# An antibody against ribosomal protein uL18

One arginine, in a loop of the large ribosomal subunit protein uL18, lies where both chains of this antibody meet the target. Around it is a surface of loops rich in further arginines, with a helical edge to one side. The uL18 here comes from an unclassified Candidatus Saccharibacteria organism, and the binder is an Fv made of VH and VL.

Target sequence: MSVTSRLARTKQQIRGDGNRPRLSVTISNAHVYAQIIDDRVGHTLVFSSSSAAGVTGSMSEKAQWVGSDIAQKAREADVARVIFDRRSRKFHGRVAAFAQAAREHGLEF

Starting design: VH: EVQLLESGGGLVQPGGSLRLSCAASGFTFEDHKMSWVRQAPGKGLEWVSAITAVGGLTYYADSVKGRFTISRDNSKNTLYLQMNSLRDEDTAVYYCAKTDTDGGIYVMGDWGQGTLVTVSS VL: DIQMTQSPSSLSASVGDRVTITCQASQDVYDYLNWYQQRPGKAPKLLIFEADNLQTGVPSRFSGSGSGTDFTFTISSLQPEDIATYYCQQDGYTRHTFGQGTKLEIK

The predicted pose of the binder on its target:
């Protein structure tokens, strides 16, 4: 039940690529990667990789680790709120593990 | 209908303590970030503290950090603010606010009517 | 902390006037800027969120614009019930800040 229906945006668009940091997650066969991008200047604010960190386990465990790690790095870079890239949502189970961990560590999206 | 009812305000001496409560109803309390915002008499709004839904992370304004502790009891649908080492400048109406989390919107959309805390020697 | 500076601090206008209030952030807050109305003796009420989105149930005479550090709040045709203090507030960072407020009175 969404109480937030009173808060619906009067414009149809959710702002992303110009005005807000954008959270992107990429899942390969073996690893999970995430970044937060400032599209206004075209560079990555923070980055996390299960491959670079040598994280082992299932893909859901890697997604969870990367979610926690990107959120912690975001806090260190003073990034609190992002817009989640819709293309990242194609991998529902693993993306859910990523998103839950990121939110548990304070990232708002 | 969302309802937020603050209580626990009153008169207290400098150095004293008070615990504020905010009883919540009309929404799934555990799914929402909750905040305290205060307003000194005749002055503007000042954000005080927030506690997330997931993870229970807490945040504080510099003016209250180390003296105030925000907490929540999801089984009782109640938000708390433990205020210690109170100072004259803590005199204010304290509002409880519910942050909307649907659709990635994180804004204080529902507010209580406030409870007055007076710190006076 | 991020300082939010509103202008003017107070103003007086006639019914039907166009009213404009500005808010300047000391650093980039993206479009994470909200506007609140507080009538005397009442709790604040959200009018506009994320710079330019009108809260459901808020009259269309209210609007907002801006991004980054400079934001504008407009009442297109002032009504008697609009007597209030108006606050901008940034929520782009973990610690939120409000502007000092703009007190609006009817002539």
């Amino acid at each position: 039940m969404s109480v937030t229906s009173r808060l619906a945006r009067t414009k149809q668009q959710i702002r992303g690529d110009g005005n807000r940091p954008r959270l992107s997650v990429t899942i390969s066969n073996a690893h999970v990667y995430a970044q937060i991008i400032d599209d206004r200047v075209g560079h990555t604010l923070v980055f996390s990789s299960s491959s670079a960190a040598g994280v082992t386990g299932s893909m859901s465990e890697k997604a969870q680790w990367v979610g926690s790690d990107i959120a912690q790095k975001a806090r260190e870079a003073d990034v609190a709120r992002v817009i989640f890239d819709r293309r990242s949502r194609k991998f529902h189970g693993r993306v859910a593990a990523f998103a839950q961990a990121a939110r548990e560590h304070g990232l708002e999206f | 209908e969302v309802q937020l009812l603050e209580s626990g305000g009153g008169l207290v001496q400098p150095g004293g303590s008070l615990r504020l409560s905010c009883a919540a109803s009309g929404f799934t309390f555990e799914d929402h970030k909750m905040s305290w915002v205060r307003q000194a008499p005749g002055k503007g709004l000042e954000w005080v503290s927030a506690i997330t839904a997931v993870g229970g992370l807490t945040y504080y304004a510099d003016s209250v950090k180390g003296r105030f502790t925000i907490s929540r009891d999801n089984s009782k649908n109640t938000l708390y603010l433990q205020m210690n080492s109170l100072r004259d400048e803590d005199t204010a109406v304290y509002y409880c606010a519910k942050t909307d989390t649907d659709g990635g919107i994180y804004v204080m959309g529902d507010w209580g009517q406030g409870t007055l805390v007076t710190v006076s020697s | 902390d991020i300082q939010m500076t509103q202008s003017p601090s107070s103003l007086s206008a006639s019914v039907g006037d166009r009213v404009t209030i500005t808010c300047q952030a000391s650093q980039d807050v993206y479009d994470y800027l909200n506007w609140y109305q507080q009538r005397p003796g009442k709790a604040p009420k959200l009018l506009i969120f994320e710079a330019d989105n009108l809260q459901t149930g808020v009259p269309s005479r209210f609007s907002g614009s801006g991004s980054g550090t400079d934001f504008t709040f407009t009442i297109s045709s002032l009504q008697p019930e609009d007597i209030a203090t108006y606050y901008c507030q940034q929520d782009g960072y973990t610690r939120h800040t409000f502007g000092q407020g703009t007190k609006l009175e009817i002539k």

All structures and binding effects here are inferred by computation, and none has been observed in an experiment. Numbering is sequential along each chain. Binder residues carry VH or VL, while unmarked residues, such as that arginine, R81, are the target's. Each variant is made from the running best and compared with it.

## The VL loops

Q: VL Y30, in CDR-L1, lies against N19, R20, P21 and R40. What follows from Y to F at position 30?

A: The variant is predicted to bind far worse, and the complex cannot be modelled with confidence. Phenylalanine keeps the ring, so the missing hydroxyl probably matters in this polar setting, although the starting contacts show no hydrogen bond for it.

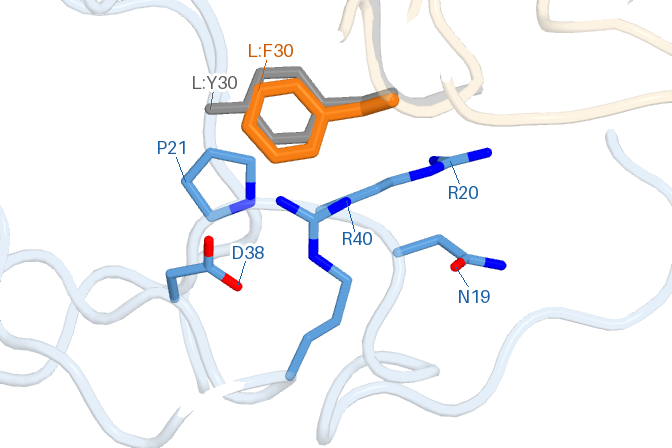
VL Y to F at position 30 near N19, R20, P21, D38 and R40, with the old side chain gray, the new one orange and target residues blue. In every panel, a dashed line is a polar contact in that particular model; a bond that most other predictions lack is treated as absent in the text.

Q: VL G92, in CDR-L3, only grazes A80 and R81. How does G to A at position 92 fare?

A: This substitution is predicted to be very harmful, leaving no reliable binding arrangement. There may be no room for a methyl group, or the loop may need a backbone shape that glycine allows.

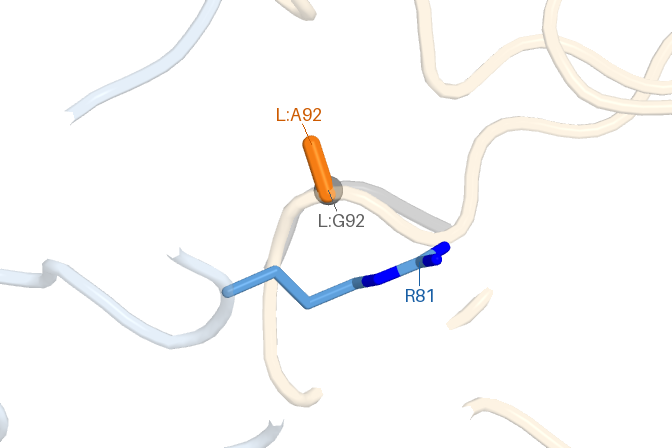
VL G to A at position 92 beside R81, with the variant overlaid on the earlier design's pose.

## CDR-H2 and CDR-L3

Q: VH L57, in CDR-H2, rests on H105 at the helical edge. What does L to Y at position 57 do?

A: The variant is predicted to bind better and becomes the running best. The tyrosine keeps the contact with H105, adds a hydrogen bond to it, and reaches R75. A broad ring with a polar tip probably suits these polar side chains better than leucine does.

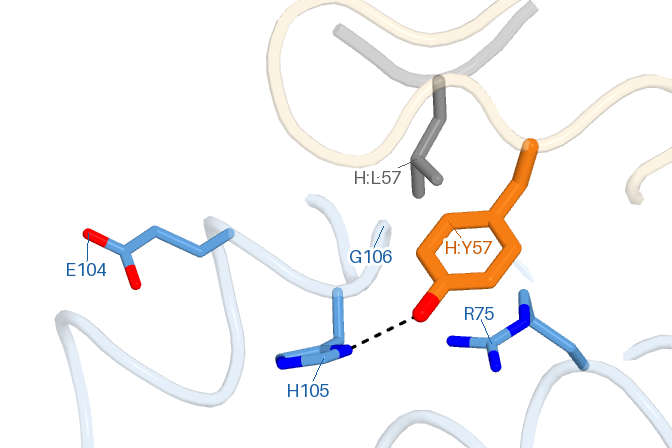
VH L to Y at position 57 with R75, E104, H105 and G106.

Q: In CDR-L3, VL D91 forms a salt bridge with R81, while VL T94 hydrogen-bonds to D78 and lies against D78 and A80. What about D to S at position 91 together with T to R at position 94?

A: The pair is predicted to be very harmful, and no trustworthy complex emerges. Serine gives up the charge facing R81, and arginine may be too long for threonine's niche. This variant cannot separate the two effects.

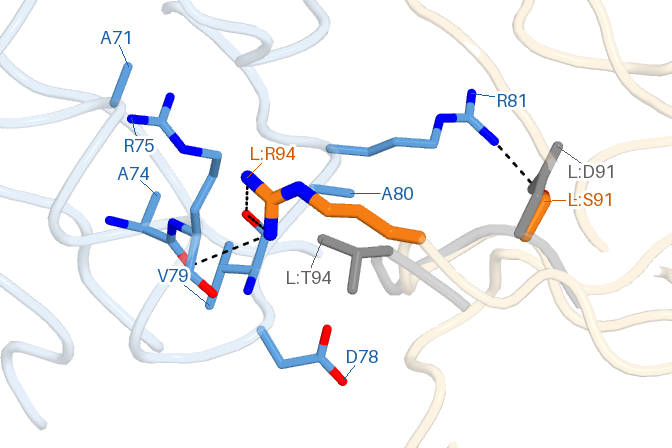
VL D to S at position 91 and T to R at position 94, with R75, D78, A80 and R81 among the target residues shown.

Q: VH V54, in CDR-H2, touches E104. What comes of V to Y at position 54?

A: The substitution is predicted to be harmless but brings no real gain, so valine stays. The tyrosine has no lasting contact with the target, suggesting that the touch on E104 contributes little.

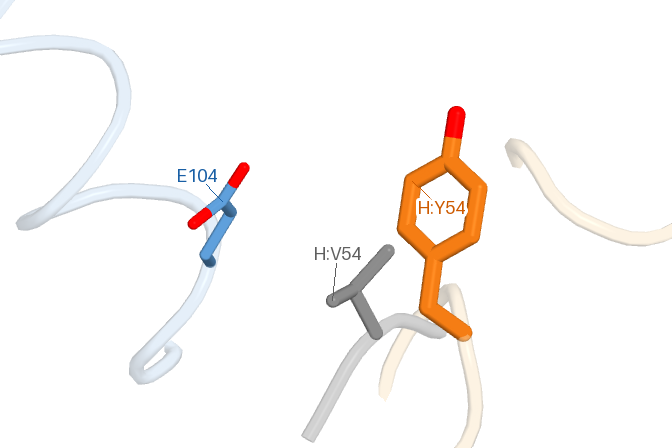
VH V to Y at position 54 near E104.

Q: VH Y57 meets R75 and H105, and VL D91 pairs with R81. What happens with Y to K at VH position 57 plus D to W at VL position 91?

A: This variant is predicted to bind much worse, and its placement is uncertain. Lysine would bring positive charge near R75, while tryptophan puts uncharged bulk beside R81. Either could be responsible.

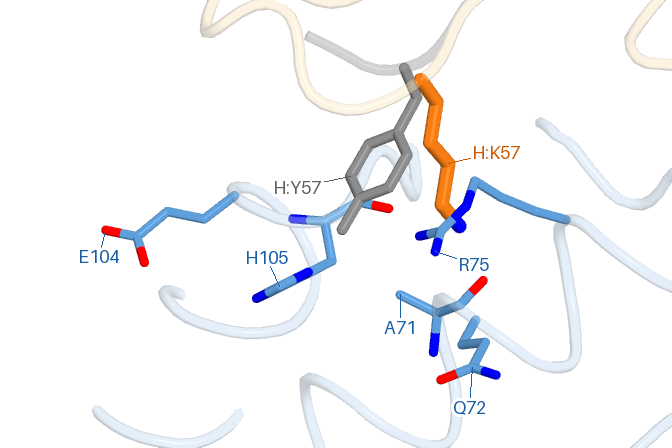
VH Y to K at position 57 near R75, E104 and H105, with the variant overlaid on the earlier design's pose.

## The VH loops

Q: VH A53, in CDR-H2, makes no lasting target contact, and VH G104, in CDR-H3, brushes R9, R81 and F109. What is the effect of A to G at position 53 with G to D at position 104?

A: Together they are predicted to be helpful, and both enter the running best. VH D104 forms a salt bridge with R9 and lies against F109, while VH G53 stays out of contact. Elsewhere, VH D102 gains contact with L7, VL Y30 trades R40 for a hydrogen bond to D38, and VL D28 comes close to the like-charged D38. The new salt bridge is a plausible cause, but neither substitution is tested alone.

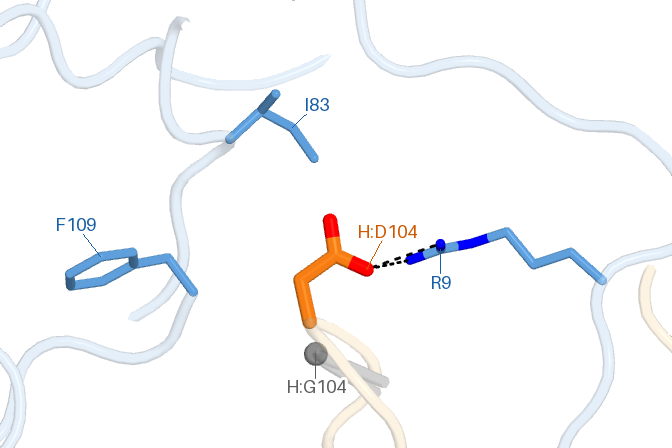
VH G to D at position 104 with R9, I83 and F109.

Q: In the running best, VH D100 of CDR-H3 forms a salt bridge with R6. How does D to E at position 100 turn out?

A: The variant is predicted to bind far worse. The glutamate lies against L7 without bridging to R6. VH D102 loses L7, VL Q55 loses R6, and VL Y30 swaps its bond to D38 for contact with R40. The charge is unchanged, so the extra length probably unsettles the fit.

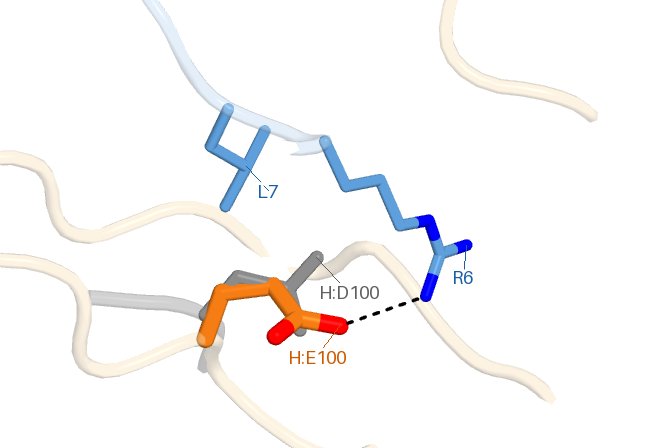
VH D to E at position 100 with R6 and L7.

Q: VH G55, in CDR-H2, scarcely reaches E104. What does G to K at position 55 bring?

A: It is predicted to be helpful and is carried into the running best. The lysine lies against H105, with no salt bridge to E104. VH Y57 gains a hydrogen bond to R75 as VH Y59 loses touch with it, and VL D31 and VL D52 regain salt bridges to R15. The benefit may come from added packing and a resettled interface.

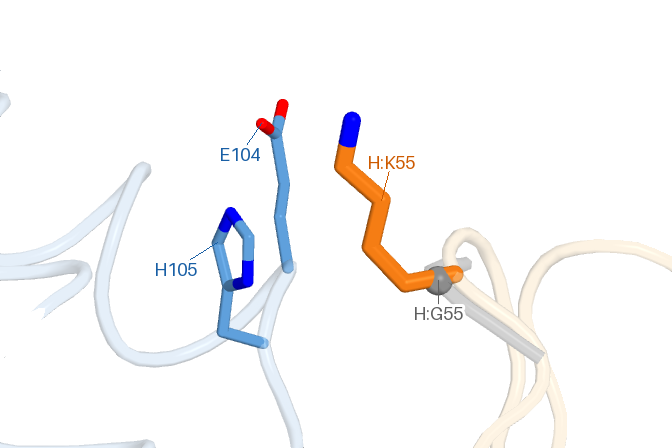
VH G to K at position 55 with E104 and H105.

## CDR-L3, CDR-L1 and CDR-H3

Q: VL D91 still pairs with R81. What about D to I at position 91, on its own?

A: The variant is predicted to bind much worse, with no dependable model of the complex. Isoleucine is close to aspartate in size but offers arginine neither charge nor hydrogen bonds, which is the likely cost.

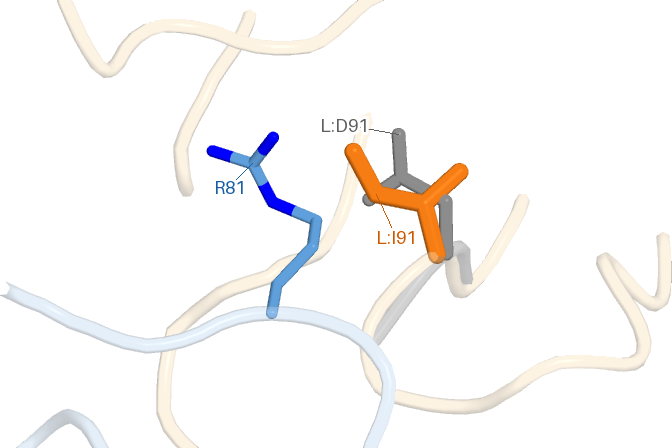
VL D to I at position 91 beside R81.

Q: VL Y93 rests on D78, and VL T94 hydrogen-bonds to D78 and touches A80. What follows from Y to T at position 93 with T to G at position 94?

A: The combination is predicted to be very harmful, and the antibody finds no convincing position. Shrinking both side chains probably loosens the hold on the D78 loop, though their separate shares are unknown.

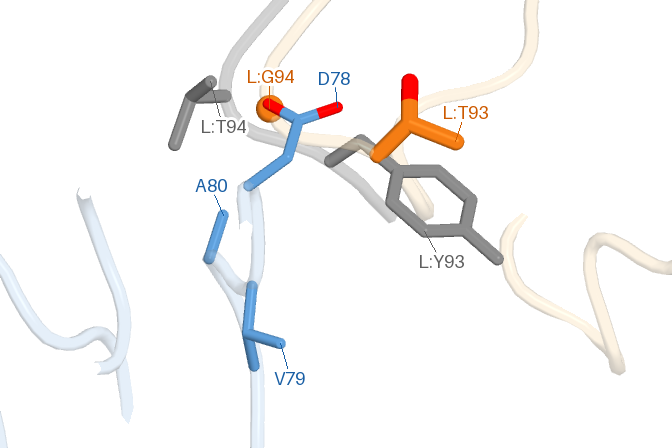
VL Y to T at position 93 and T to G at position 94 near D78, V79 and A80, with the variant overlaid on the earlier design's pose.

Q: VH D102 touches L7, while VL Y30 covers N19, R20 and P21 and hydrogen-bonds to D38. How do D to K at VH position 102 and Y to N at VL position 30 fare together?

A: This variant is predicted to bind far worse and yields no reliable complex. Lysine reverses a charge near an arginine-rich stretch, and asparagine removes the ring. Either or both may be at fault.

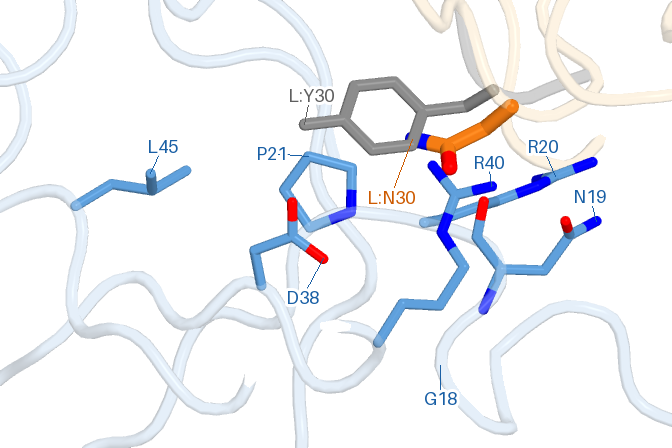
VL Y to N at position 30 near N19, R20, P21 and D38, with the variant overlaid on the earlier design's pose.

Q: VH D110, in CDR-H3, bridges to R6 in the starting design but has no steady partner in the running best. What does D to A at position 110 do?

A: It is predicted to be harmless, with binding about level, and is not kept. The alanine also stays clear of the target, while VL D31 gains packing against R20. This charge appears dispensable here.

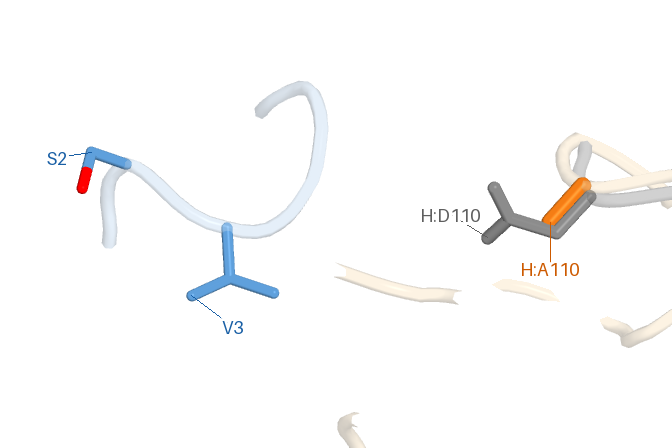
VH D to A at position 110 with S2 and V3.

Q: With VL D91 bridging to R81, what comes of D to A at position 91?

A: The substitution is predicted to be very harmful, and the binding arrangement is again uncertain. Alanine is too small to crowd anything. Since every replacement tried here removes the negative charge, losing the salt bridge is the simplest shared explanation.

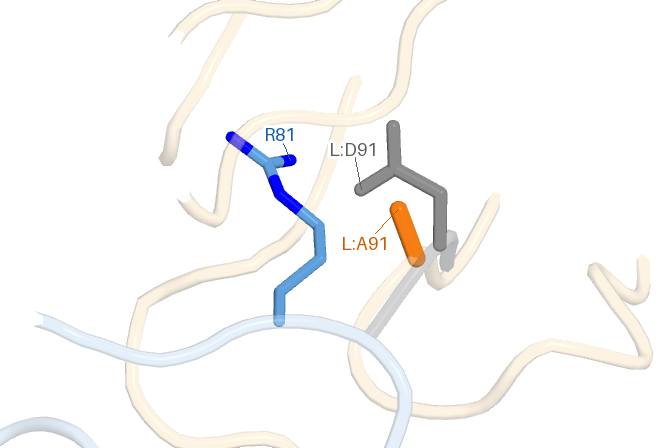
VL D to A at position 91 beside R81, with the variant overlaid on the earlier design's pose.

Q: VL Y30 lies across N19, R20 and P21 and bonds to D38. What about Y to N at position 30 alone?

A: The variant is predicted to bind far worse, without a credible placement. This substitution could thus account for the earlier pair's loss, leaving the effect of VH K102 unknown. Phenylalanine offers a ring and asparagine offers polarity, but the site seems to need both.

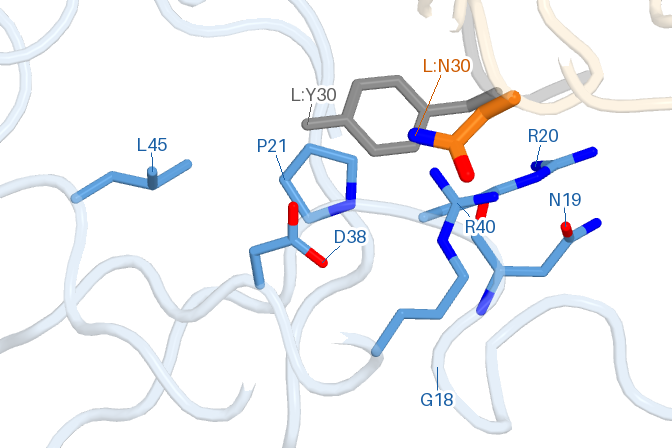
VL Y to N at position 30 near N19, R20, P21, D38 and R40, with the variant overlaid on the earlier design's pose.

## The whole interface

The overall best carries four VH substitutions: A to G at position 53, G to K at position 55, L to Y at position 57 and G to D at position 104. VL is unchanged. This design is predicted to bind far better than the start, and its interface is modelled with confidence.

Final design: VH: EVQLLESGGGLVQPGGSLRLSCAASGFTFEDHKMSWVRQAPGKGLEWVSAITGVKGYTYYADSVKGRFTISRDNSKNTLYLQMNSLRDEDTAVYYCAKTDTDGDIYVMGDWGQGTLVTVSS VL: DIQMTQSPSSLSASVGDRVTITCQASQDVYDYLNWYQQRPGKAPKLLIFEADNLQTGVPSRFSGSGSGTDFTFTISSLQPEDIATYYCQQDGYTRHTFGQGTKLEIK

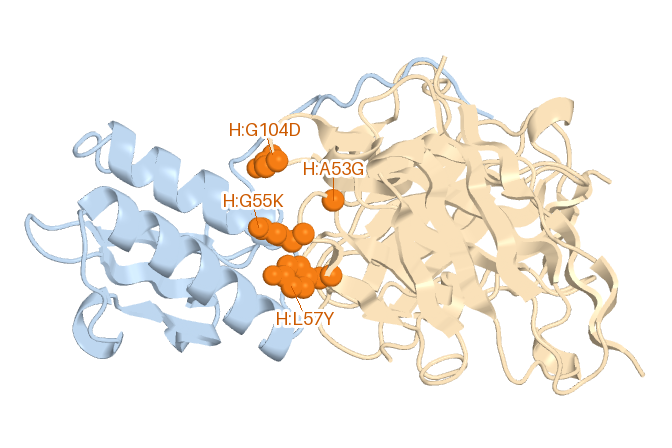
The final complex, with the target pale blue, the binder pale orange and side chains that differ from the start as orange spheres.

What does this target want? The predictions favor acidic side chains facing its arginines, most clearly aspartate at VL 91 against R81. VH D104 meets R9, and the untested VL D31, VL E50 and VL D52 extend the pattern across R9, R15, R20 and R81.

They also favor tyrosine where packing and hydrogen bonding coincide: VL 30 on the loop from N19 to P21, and VH 57 against R75 and H105, with lysine at VH 55 alongside. VL Y93 and VL T94 hold the D78 loop and seem best kept, while VH 54 and VH 110 tolerate the substitutions tried.

The predictions weigh against removing the charge at VL 91, dropping either ring or hydroxyl at VL 30, enlarging the glycine at VL 92, or lengthening the aspartate at VH 100.